# Nanobody design against an integrase DNA-binding domain

The target, an integrase DNA-binding domain-containing protein from Enterobacteriaceae: MGPTTKGPKTEGPKMAKIAKKLTDTEIKSTKPADKEINLFDGDGLILRIAPLSKRGKKNWYFRYAVPVTKKRTKVSLGTYPHLTLARARALRDEYLSLLANGIDPDLLPVD

The starting nanobody: QVQLQESGGGLVQAGGSLRLSCAASGQTSSIEYMGWFRQAPGKEREFVALIQWRRGNTYYADSVQGRFTISRDNAETTVYLQMNSLKPEDTAVYYCAAIPRDSRRGGRFYFYWGQGTQVTVSS

The predicted pose of the binder on its target:
Amino acid sequence: MGPTTKGPKTEGPKMAKIAKKLTDTEIKSTKPADKEINLFDGDGLILRIAPLSKRGKKNWYFRYAVPVTKKRTKVSLGTYPHLTLARARALRDEYLSLLANGIDPDLLPVD
Amino acid sequence: QVQLQESGGGLVQAGGSLRLSCAASGQTSSIEYMGWFRQAPGKEREFVALIQWRRGNTYYADSVQGRFTISRDNAETTVYLQMNSLKPEDTAVYYCAAIPRDSRRGGRFYFYWGQGTQVTVSS
């Protein structure tokens, strides 16, 4: 295994999608399909596009680990385009700040 | 712009009680939440309790629910933590925190912290 990394933790081409930030163009151009589509903005922010069978509704979620239990969970932030990309990012950043201070966002809603 | 001063820490036997106090000074009219966090040696700082200043809503970590009570004195801008039925696992440095209404910077909260007060619970 000289200089080449190998093993289950190598994250070749699929790692690019995890790091890429969304754009409004990408969101608007992504059409619903037969299966749910998840678009990732990073840092826990996800836009979920429902299947065609559910009219392709676009809903924002924030996914995180609960501070004490470390259990992964998610909370709904609102629907696109009512909740814009910029506003969803602002909510995600507020929740990240709470997590950085050990507070579960679900415990203490941000008004 | 906000200064926090904790007091009331000390040594107590398991099953005993302590009451922590935290007085805020400076631009305290902007505070939305005050409360308590703790840090045991080798562990991350963890949430204990918060009180929403104007509405009076209280929030507790599961590990202290039913044993600890957070309260406030509006006249002095002071928050209290009554700690009952103390366990050795409650041993930590307890930090007072204040969260202003306009603490956001780029969509993030900014906290004011006190210096910490030691609580030690012996068996």

The site spans helical target residues, including Glu94, Ser97, Leu98, Asn101, Asp106 and Leu107, and loop residues, including Ile103 and Leu108 through Asp111. Numbering is sequential along each chain, with no antibody scheme.

Every structure, gain, loss and tie here is a computational estimate, not a measurement. Each variant changes the template, the best nanobody so far, and replaces it only if predicted to bind better.

## Variant 1: E32D/R54D/F109Y/F111M

These changes span all three binding loops (CDRs). The starting nanobody has no reliable placement on the target, so its contacts are unknown. If they are made, binding is likely to be poorer. Placement remains uncertain, leaving no structural explanation.

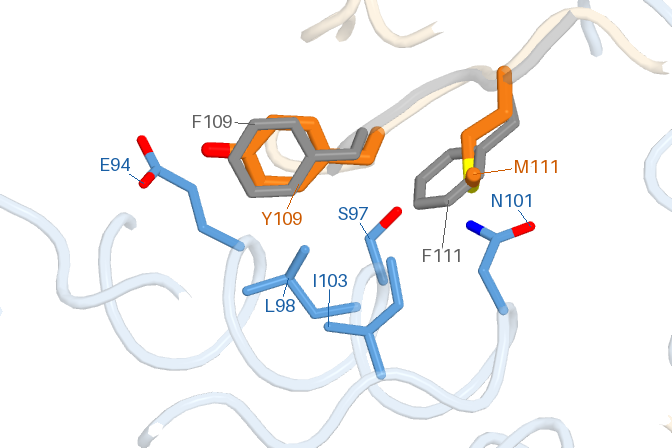
F109Y/F111M near target Glu94, Leu98 and Ile103, with the old binder overlaid on the new pose (old side chains gray, new orange, target blue). In every panel, a dashed line is a polar contact in that particular model; the discussion ignores those that don't recur across predictions.

## Variant 2: G107L/F111M

Both changes lie in CDR3, again at residues without known partners. The pair seems, by prediction, to hurt binding. No dependable pose emerges, and although both variants so far contain F111M, neither isolates it.

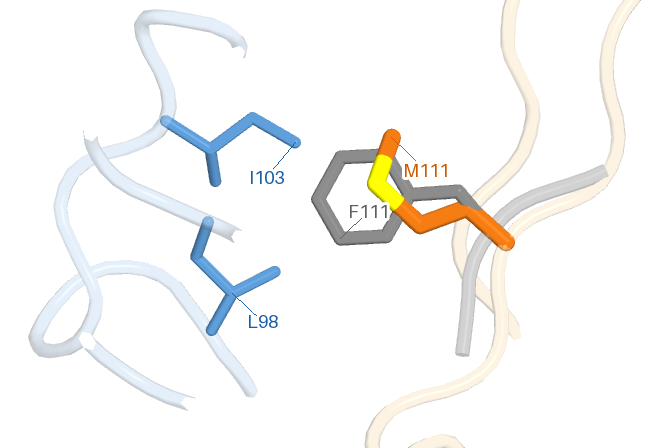
F111M near target Leu98 and Ile103, with the old binder overlaid on the new pose.

## Variant 3: Y33F/Q52N/Y59R/F109L

Tyr33 in CDR1, Gln52 and Tyr59 in CDR2, and Phe109 in CDR3 have no assignable contacts. In this variant, predicted recognition of the target is greatly improved, and it becomes the template.

A defined interface appears. Phe33 rests against target Leu108 and Pro109, Asn52 hydrogen-bonds to the target's Pro109 backbone, and Arg59 lies along target Leu107 and Pro109. Binder Leu109 meets the helix at target Glu94 and Leu98. Nonpolar contact combined with a directional bond plausibly fixes the pose, though the credit is shared.

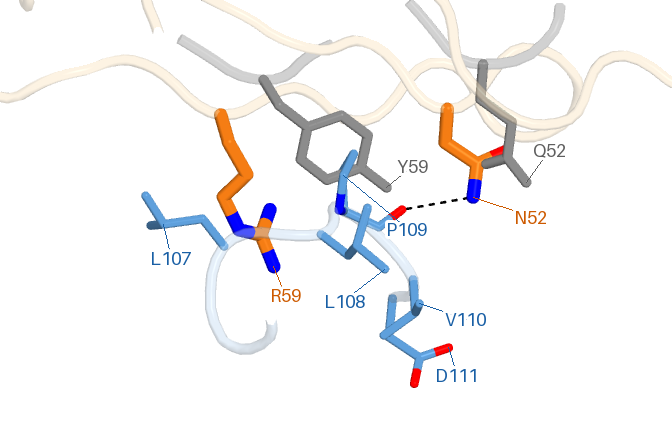
Y59R and Q52N beside target Leu107 through Asp111.

## Variant 4: L50F/F111V

Leu50 in CDR2 touches target Pro109, and Phe111 in CDR3 covers target Leu98, Asn101 and Ile103. For this variant, the predicted affinity improves, and both changes are carried forward.

Phe50 reaches across target Ile103, Leu107, Leu108 and Pro109. The smaller Val111 keeps target Asn101 and Ile103, while binder Ile99 picks up Leu98. Binder Trp113 and Glu44 gain target Ile103 and Val68, respectively, and Arg59 loses Pro109. Redistributing bulk may let the nonpolar surfaces fit more closely.

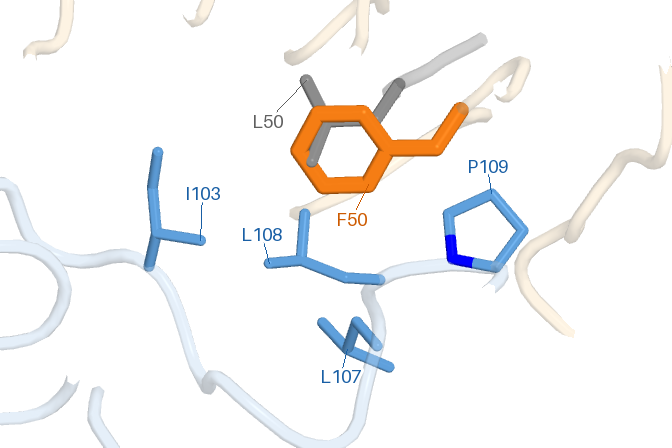
L50F among target Ile103, Leu107, Leu108 and Pro109.

## Variant 5: R105P/Y110D

Neither Arg105 nor Tyr110, both in CDR3, contacts the target persistently. This variant is predicted to do essentially nothing to binding, so the template stays. The replacements also lack steady partners, which may explain the tolerance. A new backbone hydrogen bond between binder Gly107 and target Glu94 brings no evident gain.

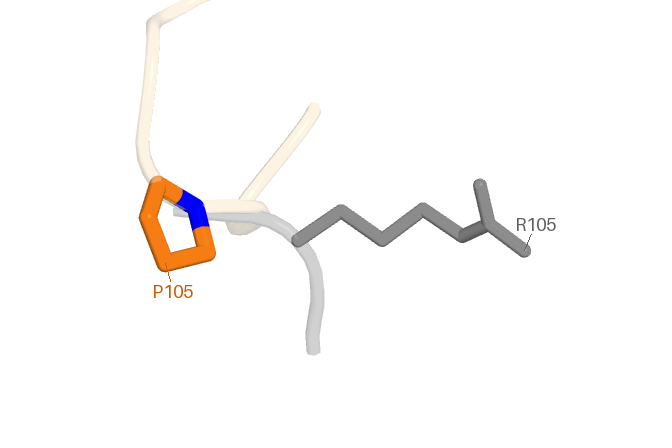
R105P, with the old binder overlaid on the new pose and no target residue close enough to draw.

## Variant 6: F33M/F50Q

Phe33 covers target Leu108 through Val110, and Phe50 covers target Ile103 and Leu107 through Pro109. With these changes, binding is likely to be far poorer. The model no longer places the nanobody reliably. Flexible methionine and polar glutamine probably cannot reproduce the broad nonpolar surface of the rings.

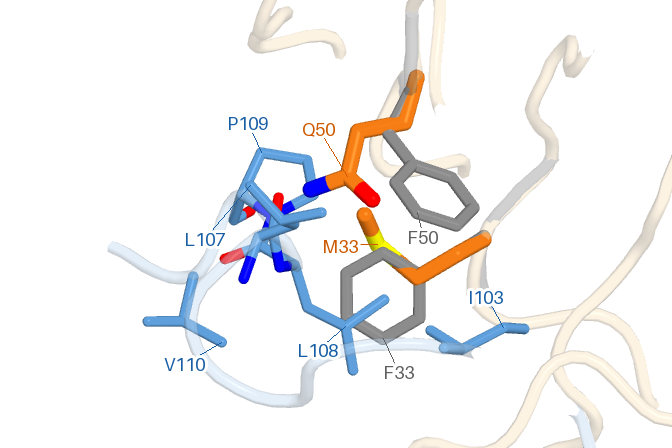
F50Q/F33M overlaid on the earlier pose, near target Ile103 and Leu107 through Val110.

## Variant 7: I51N/R59A/L109R/V111L

In CDR2, Ile51 grazes target Pro109, while Arg59 bonds to the target's Asp106 backbone and touches Leu107. In CDR3, Leu109 meets target Glu94 and Leu98, and Val111 meets target Asn101 and Ile103. The combination seems to hurt predicted binding badly, and the pose becomes uncertain. Removing the Arg59 bond and bringing a charge beside target Leu98 are both plausible costs.

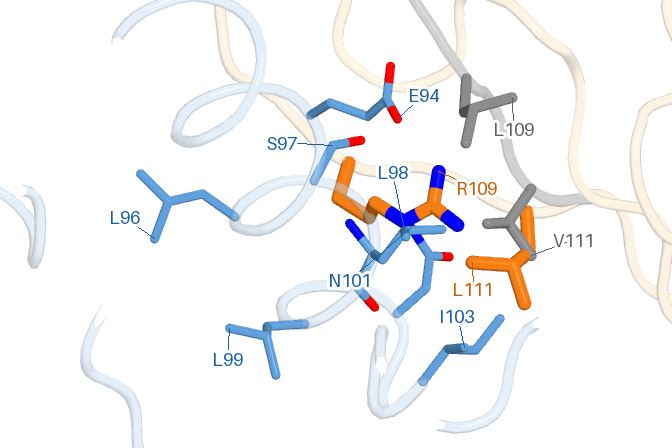
L109R/V111L overlaid on the earlier pose, near target Glu94, Leu98, Asn101 and Ile103.

## Variant 8: F50Y/V111Q

Phe50 and Val111 both touch target Ile103, with Phe50 extending over the adjoining loop. Predicted recognition is much poorer than in the template, and no trustworthy pose remains. Each change adds a polar group that may be costly to bury against isoleucine.

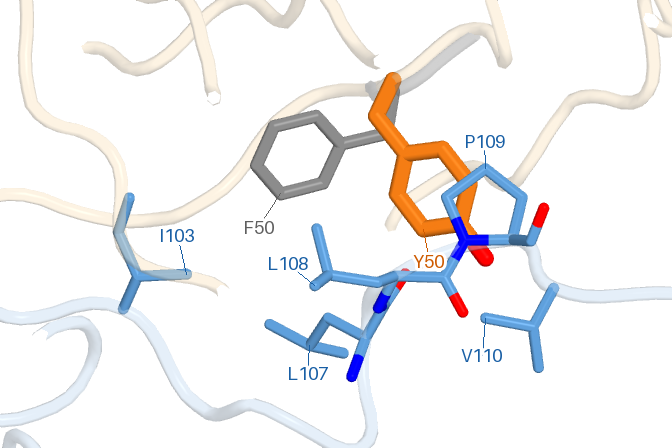
F50Y overlaid on the earlier pose, near target Ile103 and Leu107 through Val110.

## Variant 9: I51Q/I99M

Ile51 only brushes target Pro109, and Ile99 in CDR3 touches target Leu98. The computed affinity holds steady, so neither change is kept. Gln51 remains marginal, Met99 reaches target Ile103 and Leu108 instead, and binder Arg55 bonds to the target's Asp111 backbone. Trading one nonpolar contact surface for another seems roughly even.

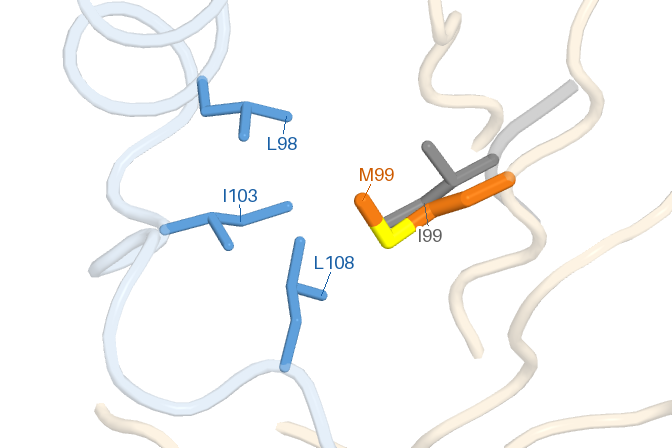
I99M near target Leu98, Ile103 and Leu108.

## Variant 10: R59S/L109Y

Arg59 engages target Asp106 and Leu107, and binder Leu109 sits against target Glu94 and Leu98. The predicted effect is to reduce binding. Ser59 bonds to the target's Leu107 backbone, while Tyr109 keeps target Leu98 and forms a backbone hydrogen bond with Ser97. These bonds apparently do not repay the lost Asp106 and Glu94 contacts.

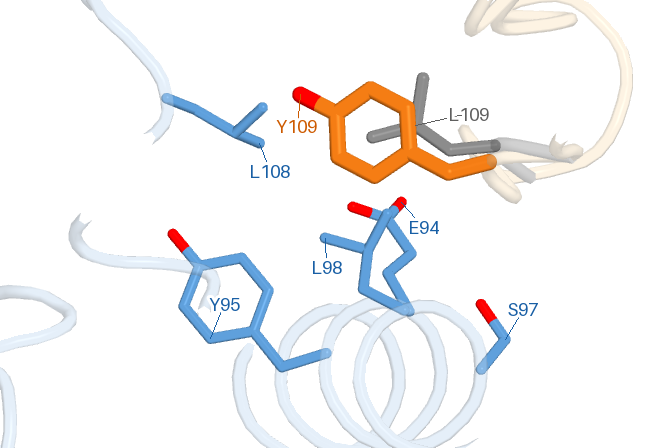
L109Y near target Glu94, Ser97 and Leu98.

## Variant 11: R59K/V111I

These conservative changes replace Arg59, at target Asp106 and Leu107, and Val111, at target Asn101 and Ile103. If they are made, binding is likely to be weaker. Both replacements keep those partners, but binder Ile99 loses target Leu98. The contacts explain little, though lysine's smaller charged group or isoleucine's extra bulk could alter the fit.

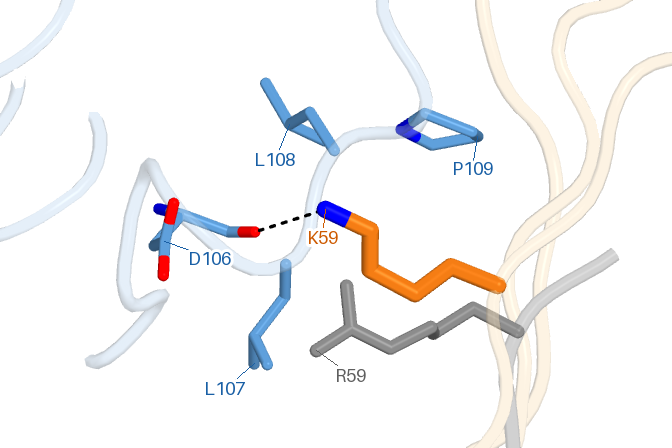
R59K beside target Asp106 through Pro109.

## Variant 12: P100V/Y110D

Pro100 and Tyr110 lie in CDR3 without lasting target contacts. The pair seems to help binding in the prediction and enters the template. Val100 and Asp110 have no steady partners either, so contacts do not explain the gain. Y110D was also in the neutral variant 5, which hints that replacing proline lets the loop adjust, but P100V is never tested alone.

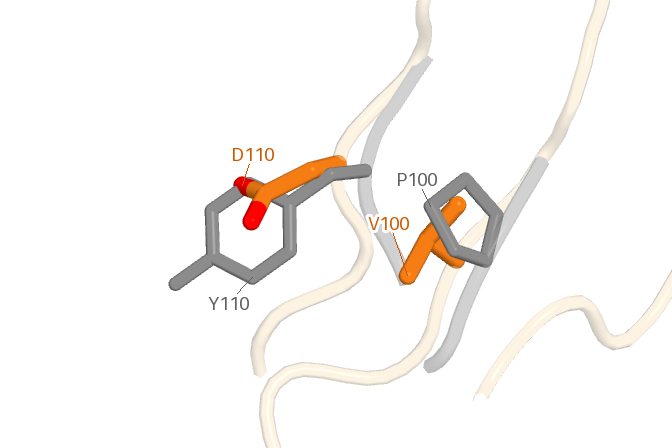
P100V/Y110D, with no target residue close enough to draw.

## Variant 13: F50Y/V111H

Phe50 spans target Ile103 and Leu107 through Pro109, and Val111 touches target Asn101 and Ile103. Here, modelled recognition falls far below the template's. His111 keeps valine's partners, but Tyr50 loses Ile103. As in variant 8, added polarity around that residue may be responsible, although the two positions cannot be separated.

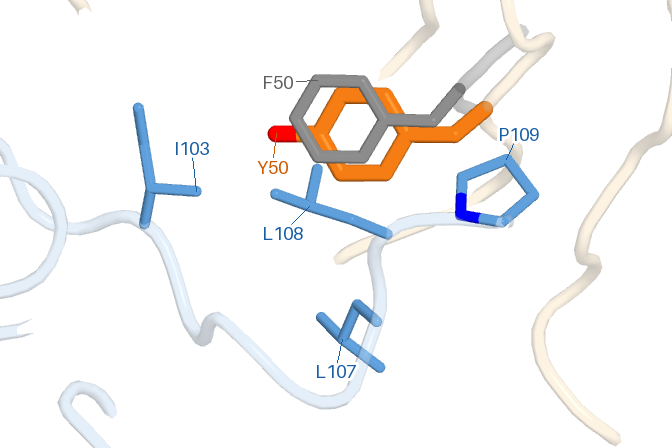
F50Y near target Ile103 and Leu107 through Pro109.

## Variant 14: N52M/R59V/R108K/V111T

Asn52 and Arg59 bond to the target backbone at Pro109 and Asp106, respectively. In CDR3, Arg108 skims target Glu94 and Ser97, and Val111 meets target Asn101 and Ile103. Predicted affinity declines sharply, and the pose is unresolved. Methionine and valine side chains cannot supply those hydrogen bonds, a likely part of the cost.

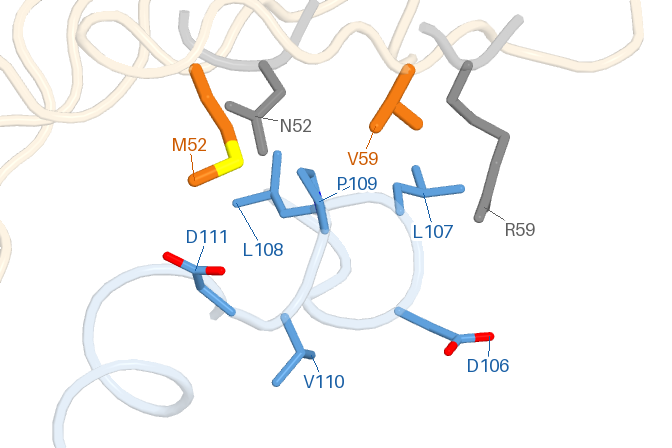
R59V/N52M near target Asp106 through Asp111.

## Variant 15: R59Y/G107S

Arg59 now contacts target Asp106, Leu107 and Pro109, while binder Gly107 shares a backbone hydrogen bond with target Glu94. The variant is predicted to reduce binding greatly. Tyr59 keeps only Pro109, and Ser107 touches target Ala90 and Glu94 without the bond. Phe50 also loses target Ile103, Leu107 and Pro109, suggesting that the disturbance spreads.

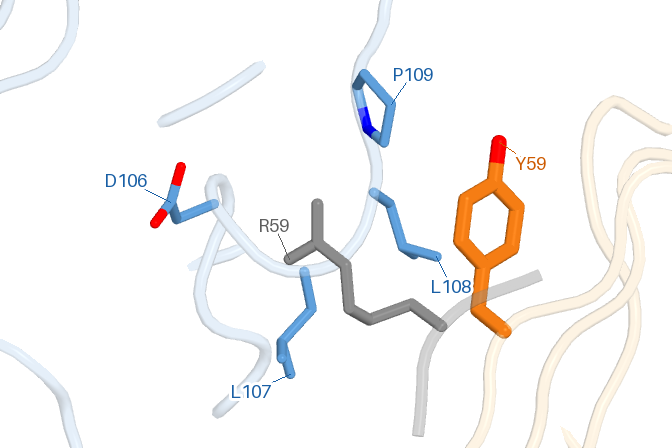
R59Y beside target Asp106 through Pro109.

## Variant 16: I51V/R59F

Ile51 is marginal at target Pro109, whereas Arg59 holds the target's Asp106 backbone. With these changes, binding is likely to be much poorer. Val51 has no steady partner, and Phe59 touches target Leu108 and Pro109 without a hydrogen bond. Phe33 loses target Pro109, and Phe50 loses Ile103 and Leu107. An aromatic ring at 59 seems to seat the target loop differently.

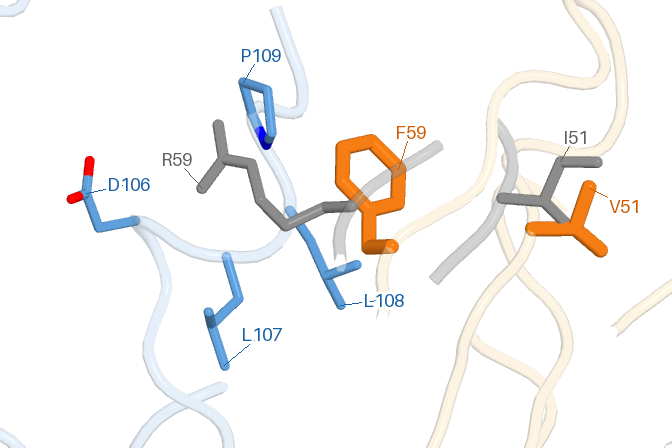
R59F/I51V near target Asp106 through Pro109.

## Variant 17: F33Y/F50L/N57T/R59Y

All four original residues touch target Pro109. Asn57, in CDR2, also bonds to its backbone, and Arg59 to that of target Asp106. The set seems to hurt predicted binding severely.

Tyr33 keeps only target Leu108, Leu50 scarcely reaches it, Thr57 has no steady partner, and Tyr59 keeps only Pro109. Asn52 loses its bond too. A new salt bridge from binder Glu44 to target Lys70 apparently cannot offset the loosened grip.

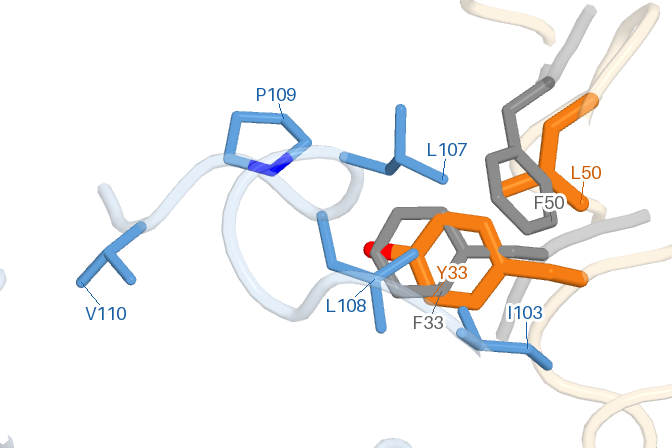
F33Y/F50L near target Ile103 and Leu107 through Val110.

## Variant 18: F50L/R59Y/G107P/V111F

Phe50 and Arg59 hold the target's Leu107–Pro109 stretch, binder Gly107 bonds to target Glu94, and Val111 touches target Asn101 and Ile103. Predicted recognition is far poorer than in the template.

The pose shifts. Leu50 keeps only target Leu108, Tyr59 touches Leu107 and Leu108, Pro107 meets Ala90, and Phe111 adds Leu98. Phe33, Asn52 and Asn57 all lose their hold on target Pro109, which probably outweighs the added contact.

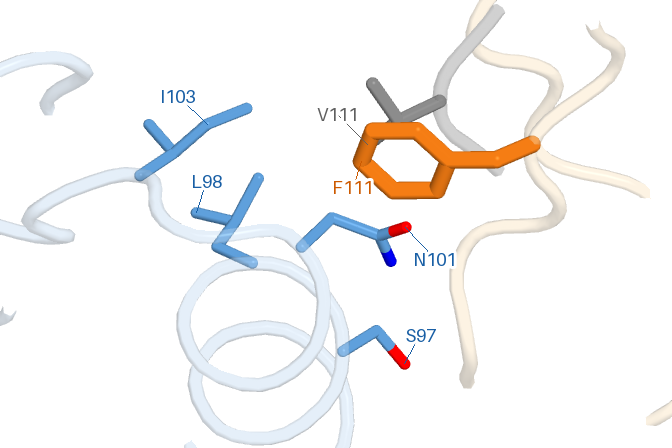
V111F near target Ser97, Leu98, Asn101 and Ile103.

## Variant 19: F50L/G107P

Phe50 covers target Ile103 and Leu107 through Pro109, and binder Gly107 bonds to target Glu94. The predicted affinity holds steady, and the template is retained.

Leu50 keeps target Leu107 and Pro109, Pro107 meets target Ala90, and binder Leu109 gains a backbone hydrogen bond with target Ser97. Since this pair is tolerated, the loss in variant 18 probably involves R59Y, V111F or both.

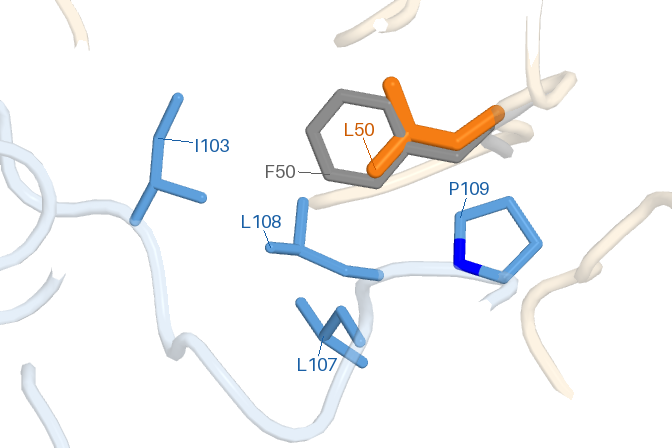
F50L near target Ile103 and Leu107 through Pro109.

## What this target wants

The best design is variant 12: QVQLQESGGGLVQAGGSLRLSCAASGQTSSIEFMGWFRQAPGKEREFVAFINWRRGNTRYADSVQGRFTISRDNAETTVYLQMNSLKPEDTAVYYCAAIVRDSRRGGRLDVYWGQGTQVTVSS

It carries Y33F/L50F/Q52N/Y59R/P100V/F109L/Y110D/F111V. It is predicted to bind far better than the start, with moderate confidence in the interface.

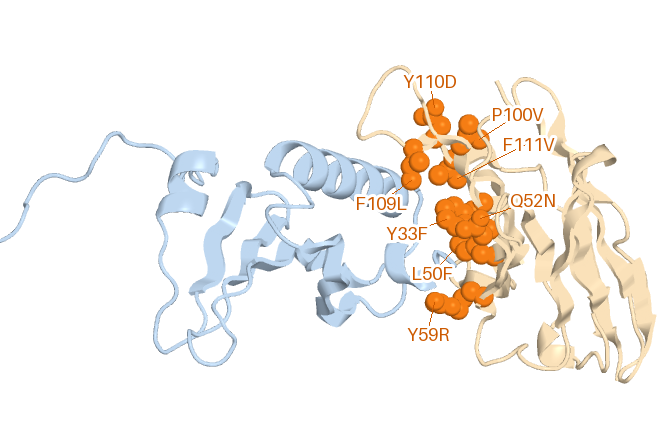
The final complex, with the target pale blue, the binder pale orange and side chains that differ from the start as orange spheres.

The predictions favor nonpolar cover for the target's Leu107–Val110 stretch, supplied by binder Phe33 and Phe50, with framework Phe47 beside Leu107. Leucine at 50 is tolerated when paired with G107P. They also favor hydrogen bonds to the target backbone, from Asn52 and Asn57 to Pro109 and from Arg59 to Asp106. Every variant replacing Arg59 scores worse, though always alongside other changes.

Around target Leu98 and Ile103, the favored binder side chains are aliphatic, namely Ile99, Leu109 and Val111, supported by framework Phe37 and Trp113. Target Glu94 takes a salt bridge from binder Arg101 and an apparently dispensable backbone bond from Gly107.

The predictions argue against polar groups at binder positions 50 and 111, aromatic rings at 59, and combinations that give up the backbone bonds to target Asp106 and Pro109.